Student: The target is a bacterial four helix bundle protein: MLKNYKELKVWQKAYQLCIAIYKVTKHFPNEERYGLTSQIRRSAVSVPSNIAEGYGRKTTQEYMHSLYIAYGSHCELETQIMLSKDLGYIKAEDFNDLQGWIAEVERMLKALITSLQKKHLNP

The starting minibinder is: MSELERAIEDLEEAIEVAKELIKTAESEEDRKEFKSLLRKLKKALKLVKKAGREEKYGNPDDPNSEGYRLIRKAAEIADEVFALRVVFNR

The two are predicted to dock like this:
Amino acid sequence: MLKNYKELKVWQKAYQLCIAIYKVTKHFPNEERYGLTSQIRRSAVSVPSNIAEGYGRKTTQEYMHSLYIAYGSHCELETQIMLSKDLGYIKAEDFNDLQGWIAEVERMLKALITSLQKKHLNP
Amino acid sequence: MSELERAIEDLEEAIEVAKELIKTAESEEDRKEFKSLLRKLKKALKLVKKAGREEKYGNPDDPNSEGYRLIRKAAEIADEVFALRVVFNR
Repeated sequence: MLKNYKELKVWQKAYQLCIAIYKVTKHFPNEERYGLTSQIRRSAVSVPSNIAEGYGRKTTQEYMHSLYIAYGSHCELETQIMLSKDLGYIKAEDFNDLQGWIAEVERMLKALITSLQKKHLNP
Repeated sequence: MSELERAIEDLEEAIEVAKELIKTAESEEDRKEFKSLLRKLKKALKLVKKAGREEKYGNPDDPNSEGYRLIRKAAEIADEVFALRVVFNR
């Protein structure tokens, strides 16, 4: 039996991604400190935070709601990373690594939401 | 960590998760499903390892290679198993 959200693979991957985002954005231009850098970090933190919060919810529907919020934040993060690359803030090698990790977390979130939807519809 | 290394680690973990799902399954229908997934995971792990050591699969980190395609398919199976763990053990 899973004892807390730290045992969730998707949470672990989202948490690692968040750390990678902080490392990459550390080198963004200072003019972005309160702009894109802050926005990206907020989106990145929101993903594992909402996964953890949802795990603590009582019902499947409440859990799915939190996961949809995490998924939305994840899409926002991907958009912001694509923009950062196009603006020249992220080296190609770092972008390719982040893109792979972003895709991984997206797949895991989708798989989890889909499984919960199936359980909710077929109790 | 490379795409290959991550895939192998995730597949190995998913195999252990599938074994636990089989052990704790409450219905024969669920147990049969989990056993099928375990077989798919073991096959996927063998293929991913083979793709890492044989040139005909290309560079596993190259999105256009057969190796990359195999890794992505394997990841989908692992993702399903991780999701089922949450559904059945939450």

All structures and binding outcomes here are predictions, untested by experiment.

What happens with the binder replacements alanine 83 to glycine and arginine 90 to lysine?

Tutor: Ala83 rests against the target's Ala111 and Leu112. Arg90 lies against its Tyr55 and Tyr63 and hydrogen-bonds to its backbone at Gly54, Tyr55 and Arg57. This variant ranks worse. Glycine makes only faint contact, and lysine misses the Gly54 bond. Either could matter, as could glycine's tendency to loosen helices.

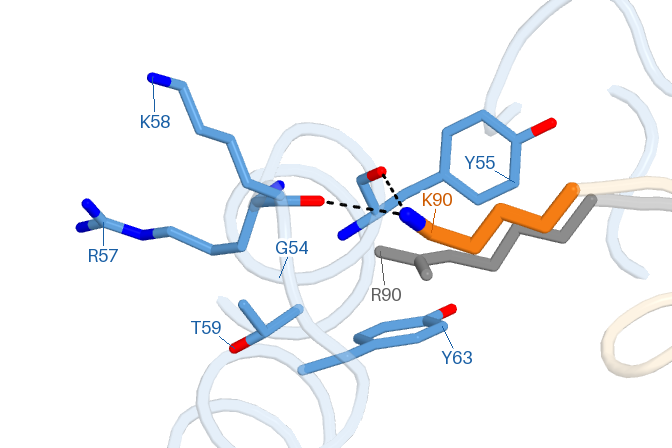
Arginine 90 to lysine near target Tyr55, Arg57 and Tyr63, with the old side chain gray, the new orange and target residues blue. These views use one predicted model apiece and draw its polar contacts as dashes; the description keeps to bonds found in a majority of the models.

Student: And glutamate 13 to tyrosine with valine 86 to isoleucine?

Tutor: Glu13 forms a salt bridge with target Lys9, while Val86 nestles against target Leu8, Tyr63 and Leu112. The predicted loss is large, with no reliable binding pose. A missing charge pair or crowding by isoleucine could be responsible.

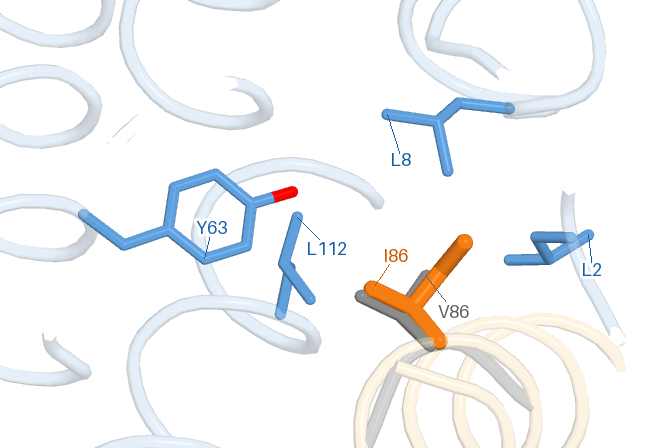
Valine 86 to isoleucine, overlaid on the earlier pose, near target Leu8, Tyr63 and Leu112.

Student: What about phenylalanine 88 to histidine?

Tutor: Phe88 has no stable contact with the target. The replacement is predicted to boost binding and enters the working design. Histidine makes no stable contact either, and Val86 loses touch with target Tyr63, so the contacts don't explain the gain.

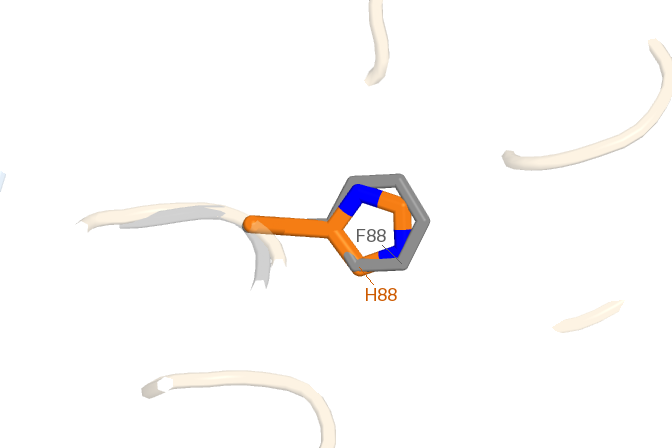
Phenylalanine 88 to histidine, with no target residue close enough to draw.

Student: How about glutamate 55 to proline, alanine 75 to threonine and asparagine 89 to glutamine?

Tutor: The binder's loop residue Glu55 has no steady contact, Ala75 grazes target Arg107, and Asn89 touches target Met1. The variant ranks better, and all three carry forward. Gln89 lies against target Met1 and Leu2 and hydrogen-bonds to their backbone, while binder Arg85 gains a salt bridge to target Glu7. Proline and threonine add no contacts. Glutamine's longer reach may help, but its share isn't isolated.

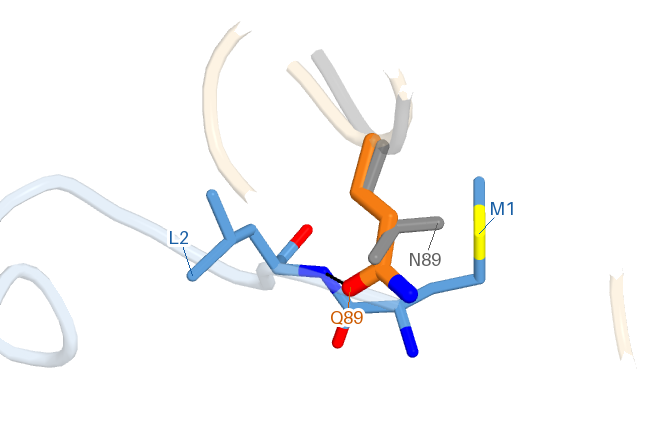
Asparagine 89 to glutamine beside target Met1 and Leu2.

Student: What does phenylalanine 82 to aspartate do?

Tutor: Phe82 leans on target Lys9. Replacing it is predicted to diminish binding. Aspartate still touches Lys9, but binder Asp10 loses its salt bridge to target Lys13. A ring probably covers lysine's hydrocarbon stem better than a small acid does.

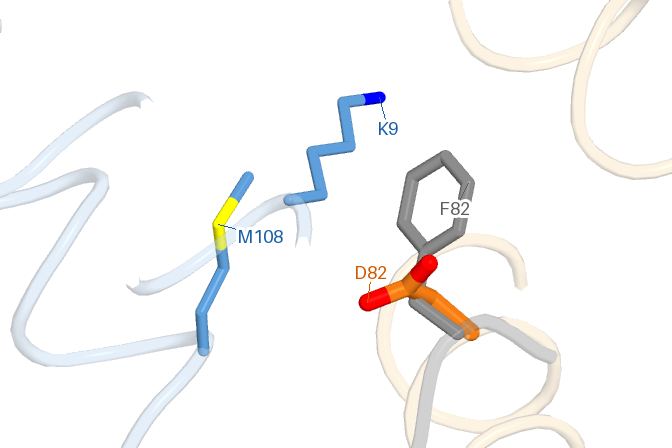
Phenylalanine 82 to aspartate near target Lys9 and Met108.

Student: And glutamate 13 to isoleucine with alanine 83 to glutamine?

Tutor: Glu13 pairs with target Lys9, and Ala83 fits against target Ala111 and Leu112. This ranks far worse, and no dependable pose emerges. Isoleucine cannot form a salt bridge, and glutamine may be too big and polar for that spot.

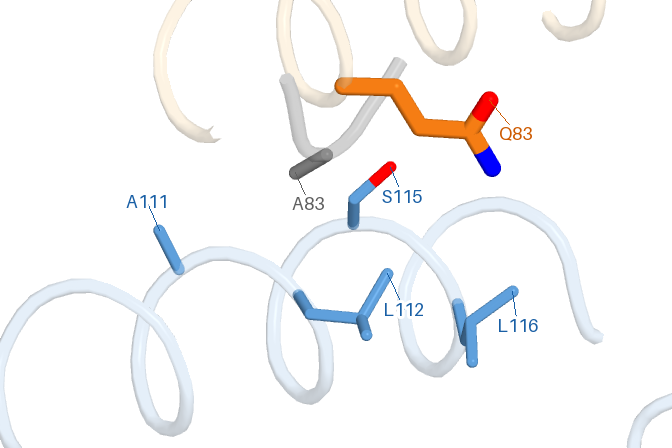
Alanine 83 to glutamine near target Ala111, Leu112 and Ser115.

Student: What about arginine 6 to histidine?

Tutor: In the working design, Arg6 makes a salt bridge with target Glu104. The result is a predicted loss. Histidine hydrogen-bonds to target Lys13 instead, and binder Asp79 loses its bridge to target Arg107. Shorter and mostly neutral, histidine seems a poor partner for Glu104.

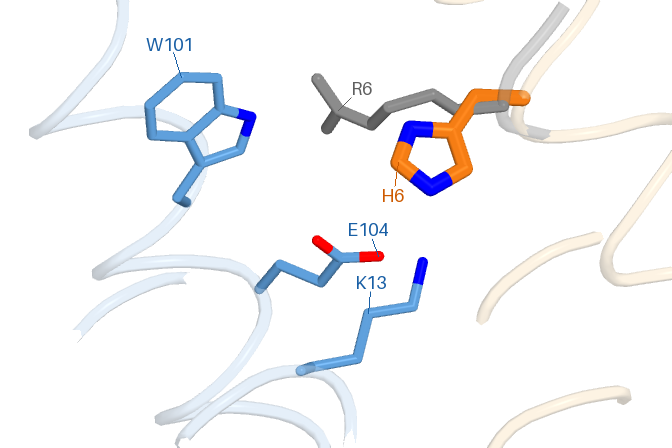
Arginine 6 to histidine near target Lys13, Trp101 and Glu104.

Student: How does arginine 90 to tyrosine fare?

Tutor: Arg90 bonds to the target backbone at Tyr55 and Arg57 and lies against Tyr55 and Tyr63. Predicted binding falls sharply. Tyrosine keeps the ring contacts, but its backbone bonds shift to Arg57 and Thr59, and the Arg85 bridge to target Glu7 disappears. Arginine's flexible, charged hydrogen-bond donor probably suits this loop better.

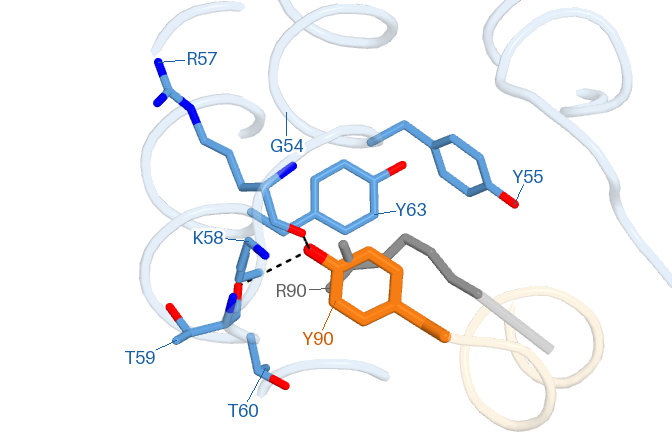
Arginine 90 to tyrosine near target Tyr55, Arg57, Thr59 and Tyr63.

Student: And threonine 75 to alanine?

Tutor: Thr75 only brushes target Arg107. The ranking is essentially unchanged, and the working design keeps threonine. Alanine brushes Arg107 too, suggesting threonine contributed little to the earlier three-replacement gain.

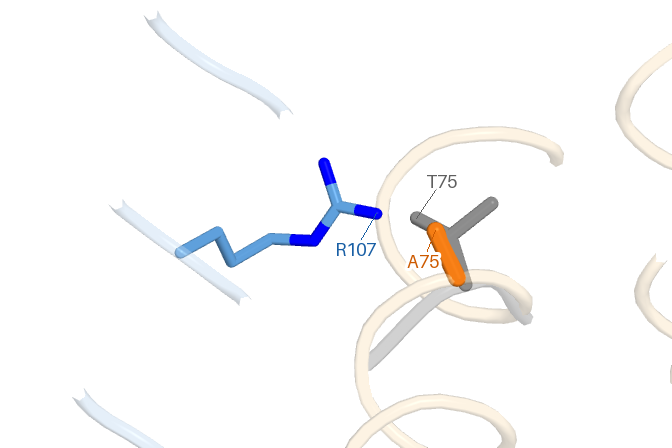
Threonine 75 to alanine beside target Arg107.

Student: What about glutamate 13 to glutamine with alanine 83 to leucine?

Tutor: These again face target Lys9 and the Ala111–Leu112 patch, respectively. A large loss is predicted, without a trustworthy pose. Glutamine keeps glutamate's shape but not its charge, while leucine is nonpolar but bulky. Each variant changing Glu13 has also enlarged position 83 or 86, so lost charge and crowding can't be separated.

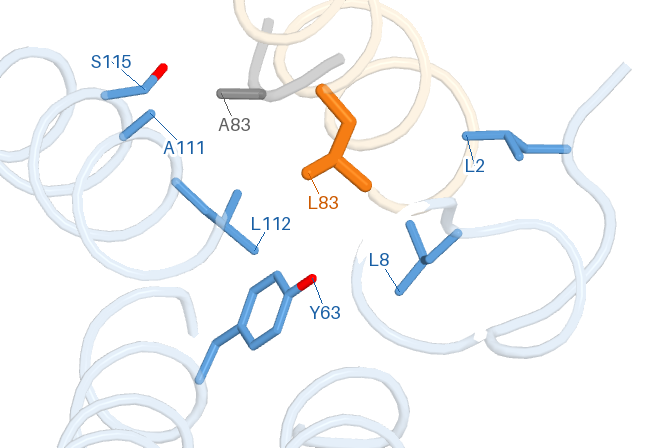
Alanine 83 to leucine near target Ala111, Leu112 and Ser115.

Student: And aspartate 10 to glutamate with phenylalanine 82 to leucine?

Tutor: Asp10 bridges target Lys9 and Lys13, close to the like-charged Glu104, and Phe82 touches Lys9. The pair ranks much worse. Glu10 abandons the lysines for target Arg107 and remains near Glu104, while Leu82 still touches Lys9. The longer acid may be misplaced, though losing the ring could also count.

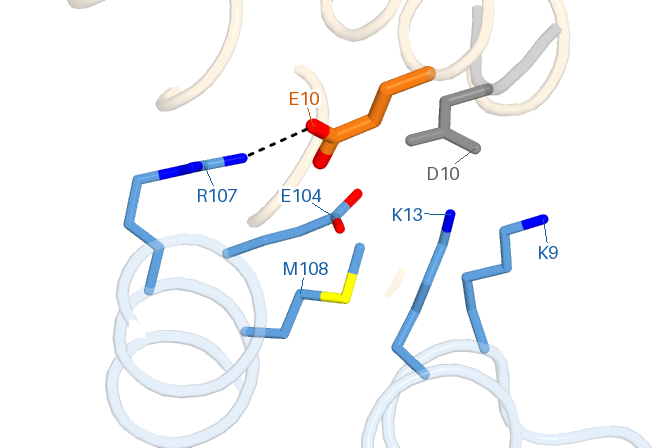
Aspartate 10 to glutamate near target Lys9, Lys13, Glu104 and Arg107.

Student: What about glutamate 3 to alanine with glutamate 80 to lysine?

Tutor: Neither glutamate contacts the target consistently. The variant brings a predicted gain and becomes the working design. Ala3 has no steady contact and Lys80 merely grazes target Ala111, but binder Arg6 now touches target Trp101, and Phe82 reaches target Met108. The effect looks indirect, perhaps from reduced negative charge, and neither replacement can be singled out.

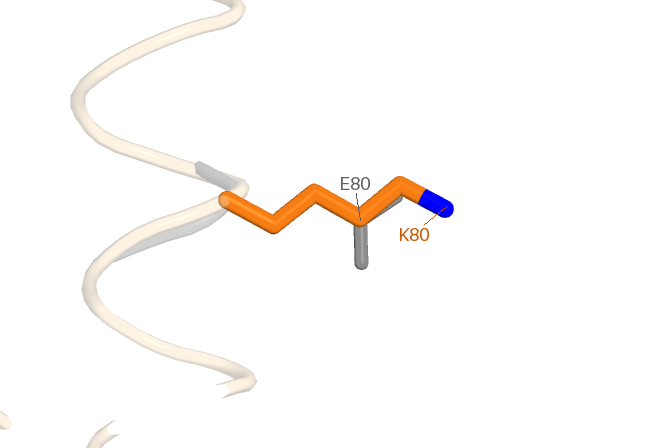
Glutamate 80 to lysine, with no target residue near enough to show.

Student: How about aspartate 79 to tyrosine, valine 87 to alanine and glutamine 89 to leucine?

Tutor: Asp79 pairs with target Arg107 and touches Met108. Val87 sits against target Ser115, Leu116 and Lys119, and Gln89 bonds to the backbone of target Leu2. Together, the replacements are predicted to diminish binding greatly. Tyr79 touches the same residues without the salt bridge, Ala87 retains only Ser115, and Leu89 scarcely reaches Met1 or Leu2. Any of these losses could contribute.

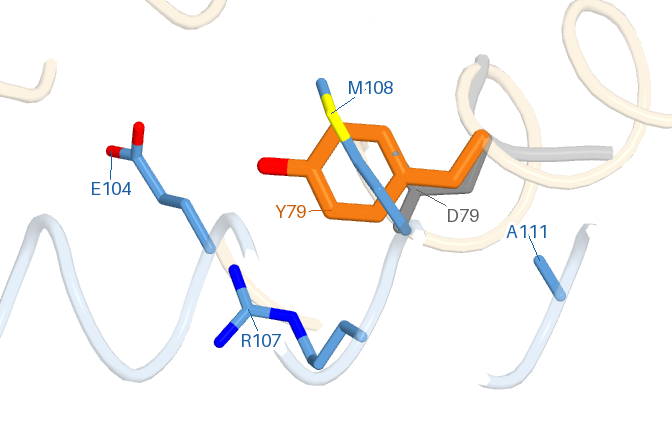
Aspartate 79 to tyrosine near target Arg107 and Met108.

Student: And arginine 85 to threonine?

Tutor: Arg85 lies along target Leu2 and pairs with Glu7. This variant ranks worse. Threonine loses the bridge and hardly touches Leu2, and binder Glu20 loses its bond to the backbone of target Met1. Length and positive charge both seem useful here.

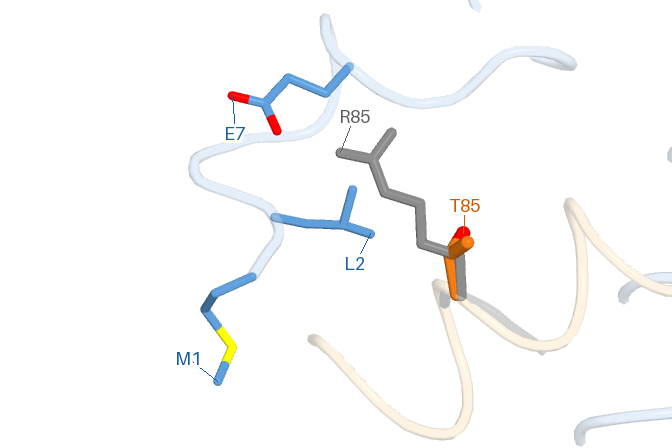
Arginine 85 to threonine near target Met1, Leu2 and Glu7.

Student: What does arginine 90 to glutamine do?

Tutor: Arg90 spans the target's Tyr55, Arg57 and Tyr63. A loss is predicted. Glutamine holds on to Tyr55 alone, and binder contacts with target Met1, Leu2 and Glu7 thin out. It probably lacks arginine's reach and hydrogen-bonding range.

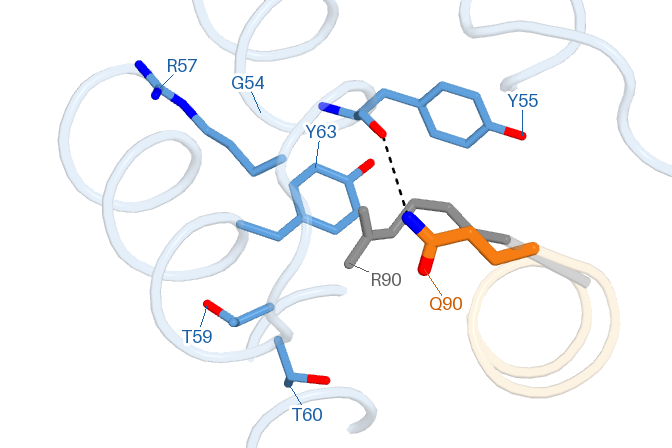
Arginine 90 to glutamine near target Tyr55, Arg57 and Tyr63.

Student: And arginine 85 to aspartate?

Tutor: This also replaces the partner of target Leu2 and Glu7, and it ranks far worse. Aspartate makes no lasting contact, and binder Glu20 and Gln89 lose their backbone bonds to the target. Repulsion from Glu7 may explain why it fares worse than threonine.

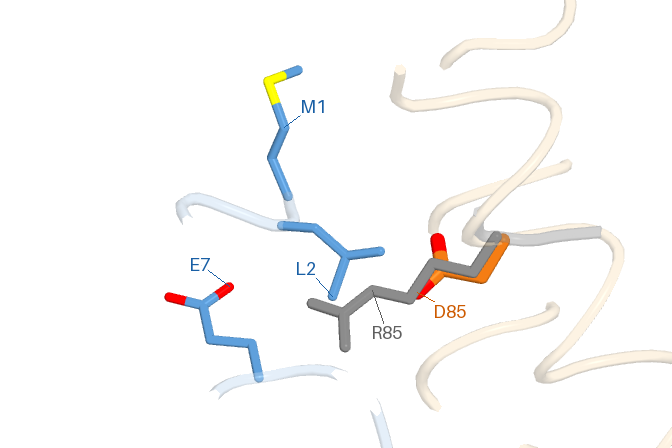
Arginine 85 to aspartate near target Met1, Leu2 and Glu7.

Student: Which design is best overall?

Tutor: The working design with Ala3, Pro55, Thr75, Lys80, His88 and Gln89 ranks far better than the start and has a confidently predicted interface: MSALERAIEDLEEAIEVAKELIKTAESEEDRKEFKSLLRKLKKALKLVKKAGREPKYGNPDDPNSEGYRLIRKATEIADKVFALRVVHQR

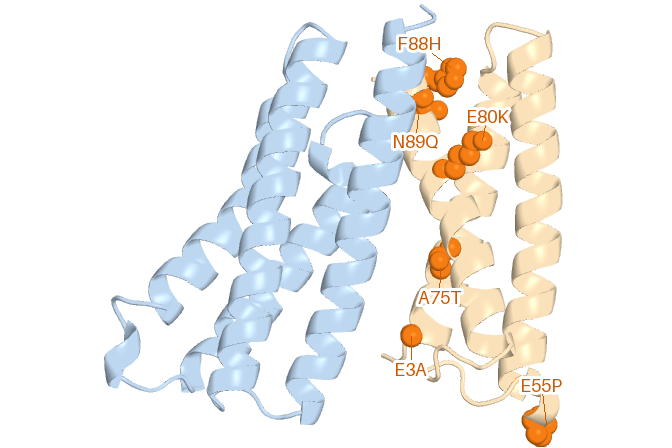
The final complex, with the target pale blue, the binder pale orange and side chains differing from the start as orange spheres.

Student: So what does this target want from a binder?

Tutor: The predictions favor arginine at binder position 90 for the target's Tyr55–Arg57 backbone, at 85 for Glu7, and at 6 for Glu104. They also favor keeping Phe82 against target Lys9 and Met108.

Other preferences rest on combined replacements and are less certain. Acids at binder positions 10, 13 and 79 complement target Lys9, Lys13 and Arg107. Compact, nonpolar Ala83, Val86 and Val87 cover the patch around target Leu8, Leu112 and Leu116, and Gln89 hydrogen-bonds to the target's N-terminal backbone.

The predictions argue against acids at 82 or 85 and against replacing Arg90, and more tentatively against neutralizing Glu13 or adding bulk at 83 or 86. Positions with little direct contact, such as 88, can still offer predicted gains.